Antibody Fv variants against a Kurthia group I intron endonuclease

The target is a group I intron endonuclease from Kurthia: MDHRKELKEQYKEIKIEAGIYTITNTQSGDVYVGELNNLKRLNGIQFQLKTNTHNIKKLQADWNELGEGGFKFEVIEVIKQPETGYFDMKKELEKRQLHWIEQLSPAYNA

The starting Fv, numbered sequentially along each chain, is: VH: QVQLQESGPGLVKPSQTLSLTCSFSGFSISTEYTLVGWIRQPSGKGLEWLAHIIGNGKKYYNPSLKSRLTISKDTSKNQVSLKITSVTAADTAVYFCARESADGEYEASWGQGTLVTVSS VL: DIQMTQSTSSLSASVGDRVTITCRASQSIGDTLNWYQQKPGKAVKLLIYWASNLQSGVPSRFSGSGSGTDYTLTISSLQQEDFATYFCQQFYNGLFTFGQGTKLEIK

A model of the two together, with the target as the first chain:
């Protein structure tokens, strides 16, 4: 256990969670619904927007105009893997992303 | 372990093209969350960003120098190259390559730099 | 073009001092700011990313703060190895600019 004495800090780092997130333009109320198989990659999504490299042109344009202070990032669902049976994370993410797109009618996903 | 190494000609004559290569290890430039770029520092002066290339192939250039700069990558060789055309004495500097990655935790790493002197 | 100003080019301090280095942006850049340490003969080292996040492996005596246009790097108790040049760097919209640098010298 000595090589794991920083176990509580490593637990914070090791936990990889997949999920559905939103980016909301707080001025317009427009929403983007995304999915990630590793929610730590939200840093990557933020980095793309900060560096003008995001692939959703309207979202990137609004970000460039308003700056990061005009947007809110939220994790809206963390995917729970069942204890038994086969589980396809890619299919589950697609299903849950589609669910949220239907619920929110997000302008940036159109 | 991430490592970057610059290589260049050392001495270049005015009006020629300066070619620089960054060879790196410990990562691949293959994702949209990773970039490699070039920064220079003239003797006794500050740092000036030149260009960077993203893993998806997108390129960004310092607007004041854009007409003279070409950045490219070779993912299979783990290399990023920069060309600067029509060099003058003002291009004499130490040239650094650097990586930034937001694929998970944010990281940045720089090479040691290579001196390029432009002299007639 | 976003200009970054480090108003102090050189700062003298003693081991154990609390040191503050400032950086000002010509427009609001949110948290798109990094702090770097440069020593002769060494690779440039990232200290603080996105204004306030301490990079892994950097001593906890380093901290960053600020948003908008005004940013601060603080060393809470200066150590011998901290004498170096410190640069801020903005990356708003993917176009990078550096401050002029602040050289921290032994008093």
């Amino acid at each position: 256990m000595d090589h794991r004495k920083e176990l509580k800090e490593q637990y914070k780092e090791i936990k990889i969670e997949a999920g559905i997130y939103t980016i909301t333009n707080t001025q317009s109320g427009d929403v983007y619904v995304g999915e990630l198989n590793n929610l730590k990659r939200l840093n990557g999504i933020q980095f793309q927007l900060k560096t003008n490299t995001h692939n959703i042109k309207k979202l990137q344009a609004d970000w460039n105009e308003l700056g990061e202070g005009g947007f809110k990032f939220e994790v809206i669902e963390v995917i729970k893997q069942p204890e038994t049976g086969y589980f396809d994370m890619k299919k589950e993410l697609e299903k849950r992303q589609l669910h949220w797109i239907e619920q929110l009618s997000p302008a940036y996903n159109a | 372990q991430v490592q970057l190494q610059e290589s260049g000609p050392g001495l270049v004559k005015p009006s020629q093209t300066l070619s620089l290569t960054c060879s790196f290890s410990g990562f691949s430039i293959s994702t949209e969350y990773t970039l490699v770029g070039w920064i220079r520092q003239p003797s006794g002066k500050g740092l000036e960003w030149l260009a960077h290339i993203i893993g998806n192939g997108k390129k960004y250039y310092n607007p004041s120098l854009k007409s003279r700069l070409t950045i490219s990558k070779d993912t299979s060789k783990n290399q990023v190259s920069l060309k600067i055309t029509s060099v003058t004495a003002a291009d004499t500097a130490v040239y650094f390559c650097a990586r930034e990655s937001a694929d998970g935790e944010y990281e940045a790493s720089w090479g040691q730099g290579t001196l390029v002197t432009v002299s007639s | 073009d976003i200009q970054m100003t480090q108003s102090t080019s050189s700062l003298s301090a003693s081991v154990g001092d609390r040191v503050t280095i400032t950086c000002r942006a010509s427009q609001s850049i949110g948290d798109t700011l990094n702090w770097y340490q440069q020593k002769p003969g060494k690779a440039v080292k990232l200290l603080i990313y996105w204004a306030s996040n301490l990079q892994s492996g950097v001593p906890s005596r380093f901290s960053g703060s600020g948003s908008g246009t005004d940013y601060t790097l603080t060393i809470s108790s200066l150590q011998q190895e901290d004498f170096a040049t410190y640069f801020c760097q903005q990356f708003y919209n993917g176009l990078f600019t550096f401050g002029q640098g602040t050289k921290l010298e032994i008093k």

All structures and binding changes are computed rather than measured, and reflect how a predictive model judges each variant's interface.

The first variant, VH A102→D, replaces an alanine that rests against target F47 and shares a backbone hydrogen bond with target G44. Applied to the starting design, it is predicted to disfavor binding strongly. No reliable bound arrangement emerges, so a cost for placing charge beside the aromatic ring is only a tentative explanation.

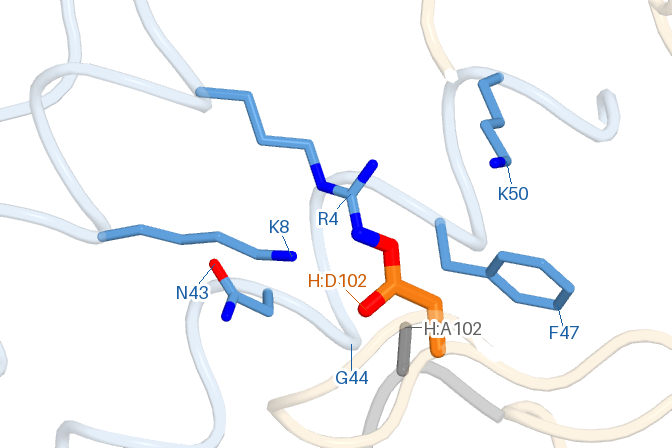
VH A102→D is shown near target N43, G44 and F47, with the old side chain gray, the new one orange and target residues blue. Dashes in these pictures mark polar contacts in a single prediction; a bond that most other predictions lack is treated as absent in the text.

VL T32→D changes a threonine lying against target K50. If we introduce it, we see tighter predicted binding, and it becomes the best design so far. The aspartate forms a salt bridge with K50, as VL D31 already does. This charge pairing probably outweighs the hydrogen bonds lost from VH Y60 to target N52 and from VL N93 to K50.

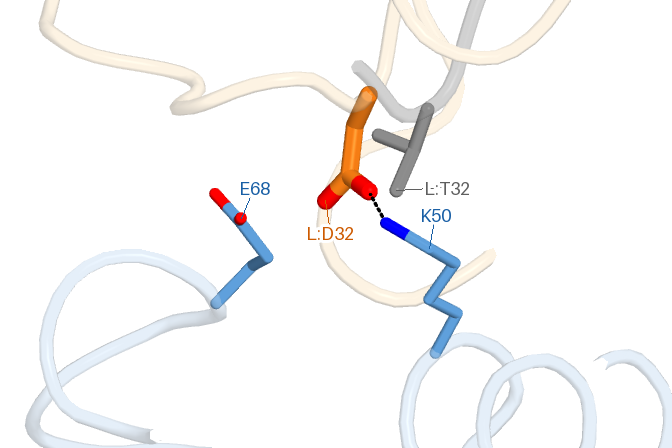
VL T32→D is shown with target K50 and E68.

VH E32→D + A102→D + G104→E alters residues that hydrogen-bond to target Q48, G44 and N43, respectively. Modelled binding is worse than that of the best design so far. VH D32 reaches target Q48 and N55, VH D102 keeps the alanine's contacts, and VH E104 exchanges target N43 for N38. The earlier result casts suspicion on D102, although this combination cannot assign blame.

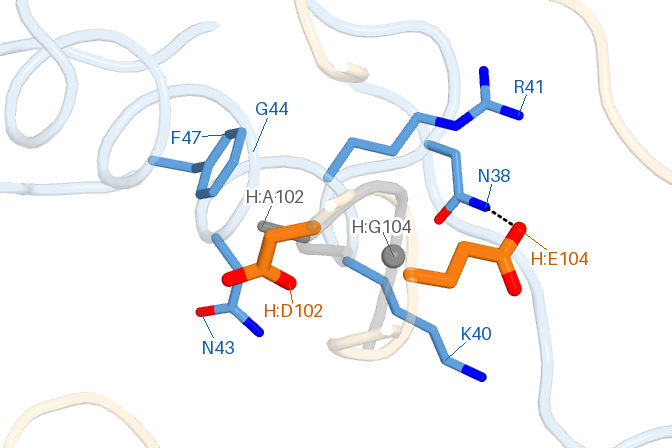
VH A102→D + G104→E is shown with target N38, N43, G44 and F47.

VH G104→E alone replaces the glycine whose backbone bonds to target N43. Applied to the best design so far, it is predicted to be binding-neutral. The glutamate preserves that bond, adds one to target N38 and touches target K40. These additions may only repay the cost of displacing water.

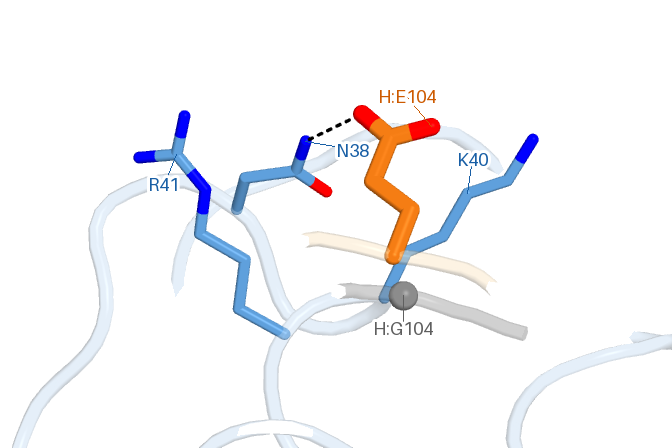
VH G104→E is shown with target N38, K40 and R41.

VH G104→Q puts a neutral amide at the same position beside target N43. With it, predicted binding holds steady. The backbone bond again survives, suggesting that the main chain matters more here than the side chain. Glycine stays.

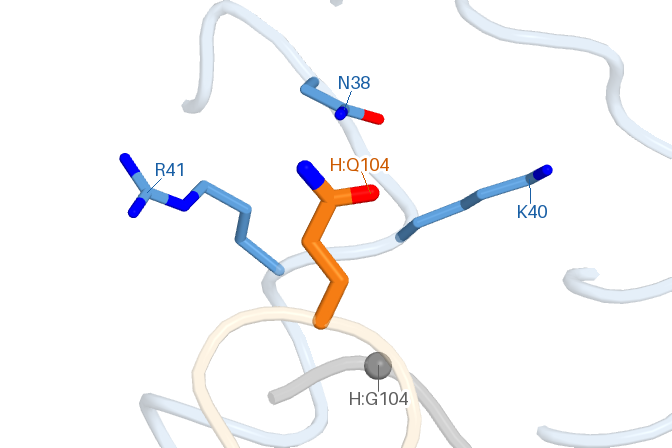
VH G104→Q is shown with target N38, K40 and R41.

VH Y33→F + VH Y60→F + VL Y92→K replaces three tyrosines. The first touches target G44 and Q48, the second bonds to the backbone of target T51, and the third grazes target N64. Computed binding is far better than that of the best design so far, and all three substitutions are carried forward. VH F33 spreads across target R41, G44, I45 and Q48, VH F60 meets target T53, and VL K92 remains peripheral. VL N93 also regains its backbone bond with target K50. Losing the hydroxyl may let F33 sit closer to the helix, but its contribution is not isolated.

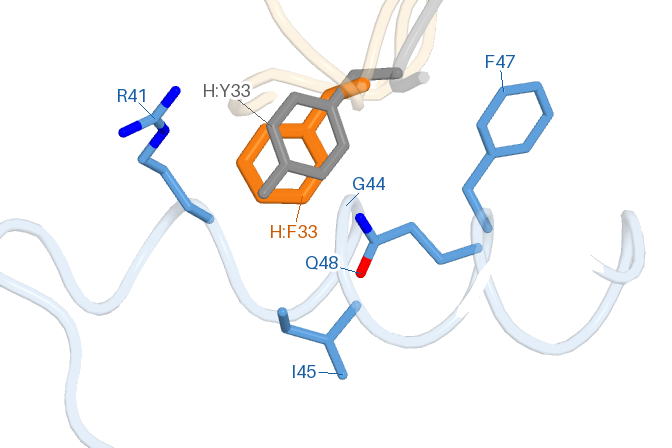
VH Y33→F is shown with target R41, G44, I45 and Q48.

VH Y106→W enlarges a ring that leans on target F47. This substitution is predicted to disfavor binding. Tryptophan touches the same residue, so the contacts do not explain the loss, though the larger ring may fit less comfortably.

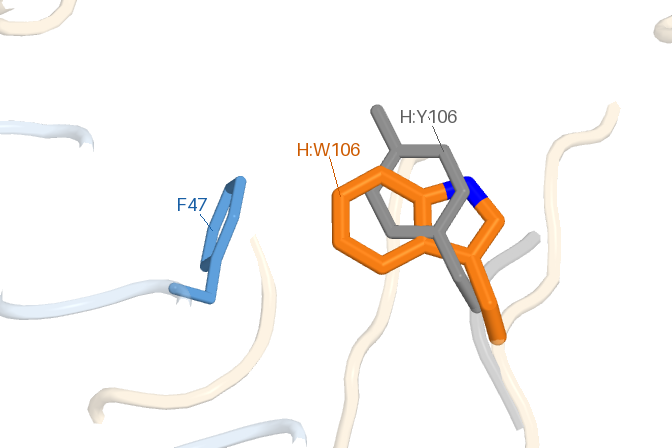
VH Y106→W is shown with target F47.

VH I54→S shortens a side chain that only brushes target T53. Introducing it gives tighter predicted binding, and it is kept. Serine settles against T53, VH N56 gains a hydrogen bond to that residue's backbone, and VH L35 reaches target T51. The small polar residue probably lets CDR-H2 approach the target loop more closely.

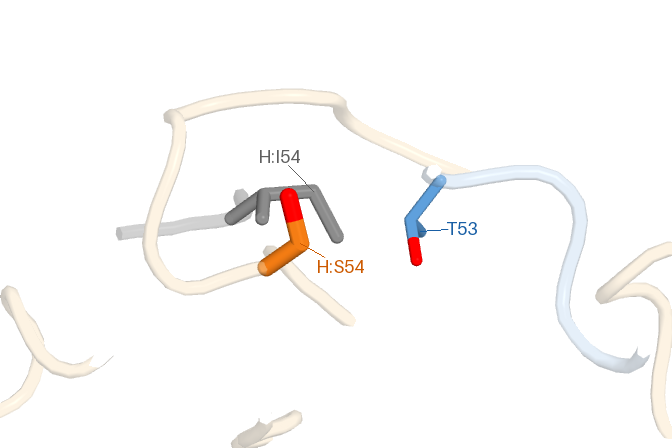
VH I54→S is shown with target T53.

VH S101→D + VH A102→N + VL D32→T changes a serine grazing target F47, the alanine against target N43 and F47, and the aspartate paired with target K50. Predicted binding falls below that of the best design so far. VH N102 gains hydrogen bonds to the target backbone, but VH D101 has no lasting partner, VL T32 cannot keep the salt bridge, and VH G104 loses its bond to N43. The missing charge pair is a likely contributor, given its earlier benefit.

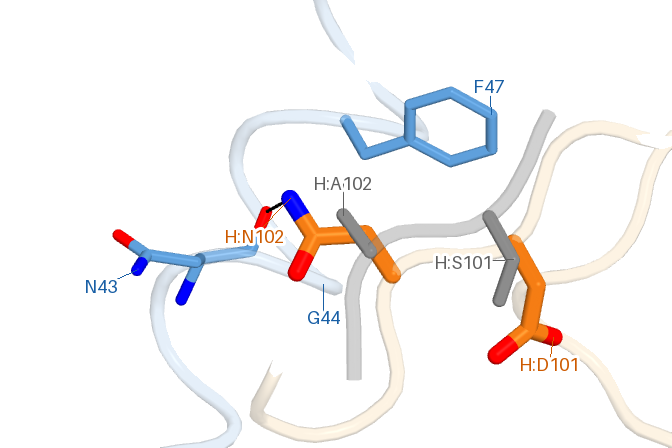
VH S101→D + A102→N is shown with target N43, G44 and F47.

VH D103→G removes a side chain that forms a salt bridge with target R41. In the model this is binding-neutral, and aspartate stays. The glycine backbone hydrogen-bonds to target R41 and N43, which may compensate.

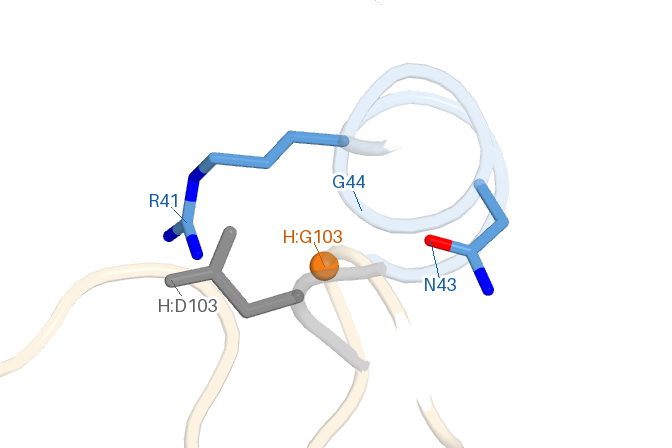
VH D103→G is shown with target R41, N43 and G44.

VH L35→W replaces a leucine touching target F47 and T51. If we introduce it, we see steady predicted binding. Tryptophan keeps F47 but loses T51, so the extra bulk appears to offer nothing, and leucine is retained.

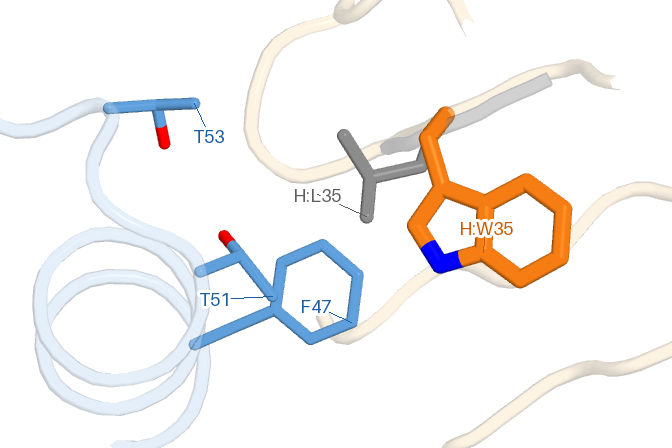
VH L35→W is shown with target F47, T51 and T53.

VH F60→Y restores the hydroxyl to a ring lying against target N52 and T53. Expected binding is on par with that of the best design so far, which keeps phenylalanine. Tyrosine hydrogen-bonds to N52 while VH K58 loses its own bonds there, apparently an even exchange.

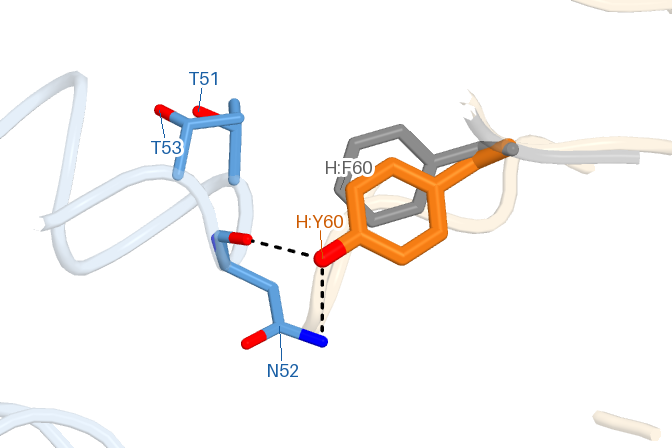
VH F60→Y is shown with target T51, N52 and T53.

VL G94→E adds a side chain where glycine skims target K50, T51 and N52. It is predicted to disfavor binding strongly. Although glutamate hydrogen-bonds to N52, VH K58, A102 and D103 lose close contact with target N52, N43 and R41, respectively. A side chain here may crowd the target loop or reshape CDR-L3, disturbing the wider interface.

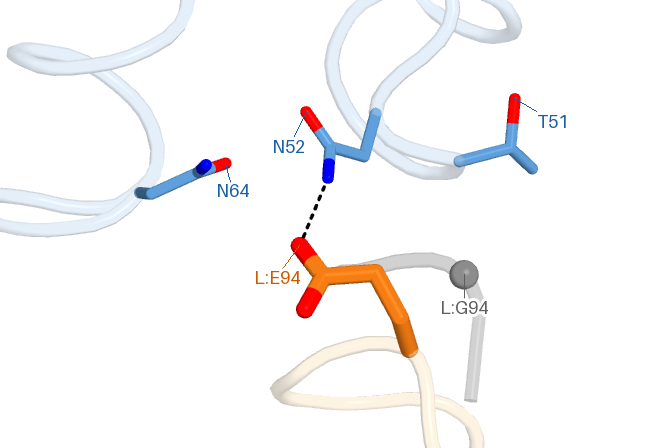
VL G94→E is shown with target T51, N52 and N64.

VL K92→W replaces a lysine in marginal contact with target K50. With it, modelled binding stays level, and lysine remains. Tryptophan reaches target G67 and VL N93 bonds to the backbone of target N64, but these contacts seem to add little. The tolerance here and at VH 60 points indirectly to VH F33 as the main source of their joint gain.

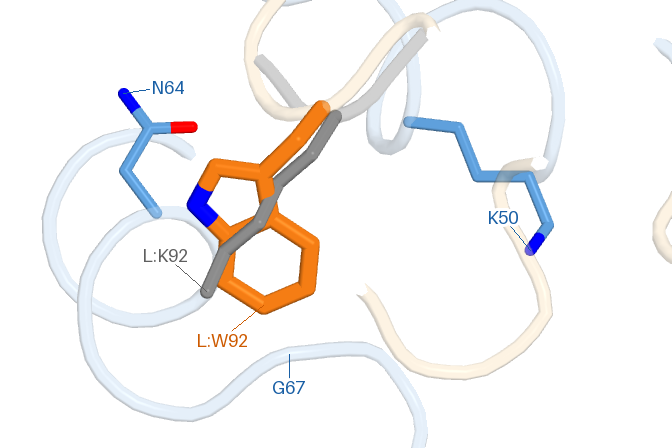
VL K92→W is shown with target K50, N64 and G67.

VL S56→N changes a serine with no persistent target contact. Predicted binding matches that of the best design so far, and serine stays. Asparagine likewise finds no stable partner, which probably explains the indifference.

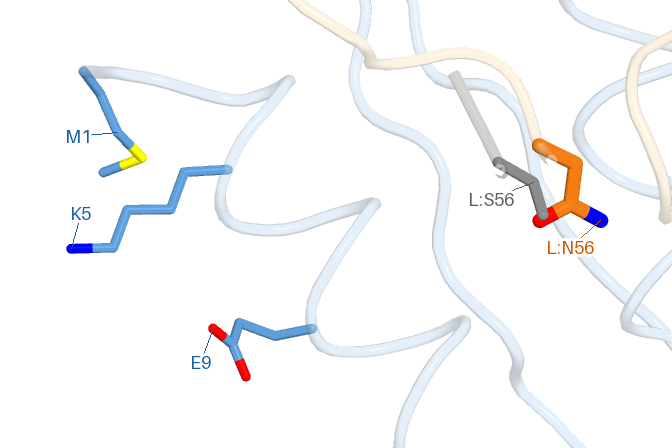
VL S56→N is shown with target M1, K5 and E9.

VH A102→S + VL N93→T + VL G94→N alters the alanine against target N43 and F47, an asparagine contacting target K50 and N64, and the glycine near target T51. Together they are predicted to disfavor binding strongly. VH S102 hydrogen-bonds to target N43 and G44, and VL N94 to T51, but VL T93 lacks the backbone bond to K50. VH K58 and D103 lose the same contacts as with VL G94→E, which suggests, without proving, that replacing the glycine is again costly.

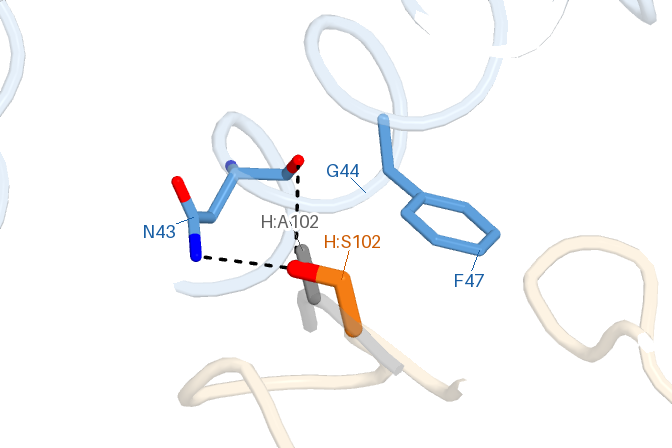
VH A102→S is shown with target N43, G44 and F47.

The best design overall carries VH Y33→F + I54→S + Y60→F and VL T32→D + Y92→K. Its interface is modelled with confidence, and it is predicted to bind far better than the start: VH: QVQLQESGPGLVKPSQTLSLTCSFSGFSISTEFTLVGWIRQPSGKGLEWLAHISGNGKKFYNPSLKSRLTISKDTSKNQVSLKITSVTAADTAVYFCARESADGEYEASWGQGTLVTVSS VL: DIQMTQSTSSLSASVGDRVTITCRASQSIGDDLNWYQQKPGKAVKLLIYWASNLQSGVPSRFSGSGSGTDYTLTISSLQQEDFATYFCQQFKNGLFTFGQGTKLEIK

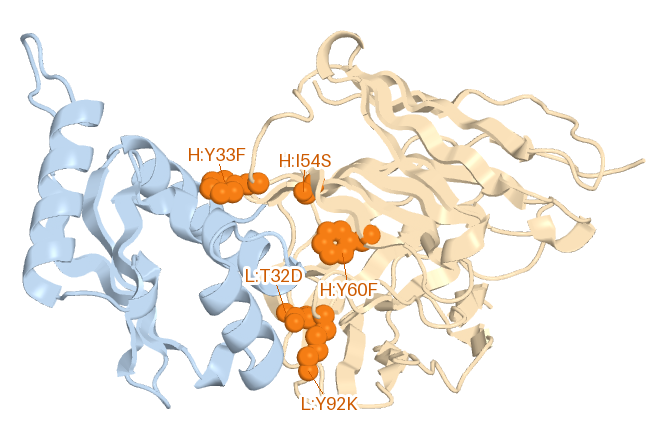
The final complex is shown with the target pale blue, the binder pale orange and side chains that differ from the start as orange spheres.

The predictions favor a binder that covers the target's helical surface from R41 to T51 with nonpolar side chains, here VH F33, L35, A102 and Y106 and VL W50 and F91. They also favor engaging target K50 through aspartates at VL 31 and 32 and the backbone of VL N93. At the adjoining target loop, serine is preferred to isoleucine at VH 54, with VH N56 and K58 supplying hydrogen bonds.

VH 35, 60, 103 and 104 and VL 56 and 92 tolerate the single substitutions tried. The predictions argue against tryptophan at VH 106, aspartate at VH 102 and replacing VL G94, while other polar residues at VH 102 appear only in unfavorable combinations. Close fit and a well-placed charge seem to matter more to predicted binding than added bulk or extra hydrogen bonds alone.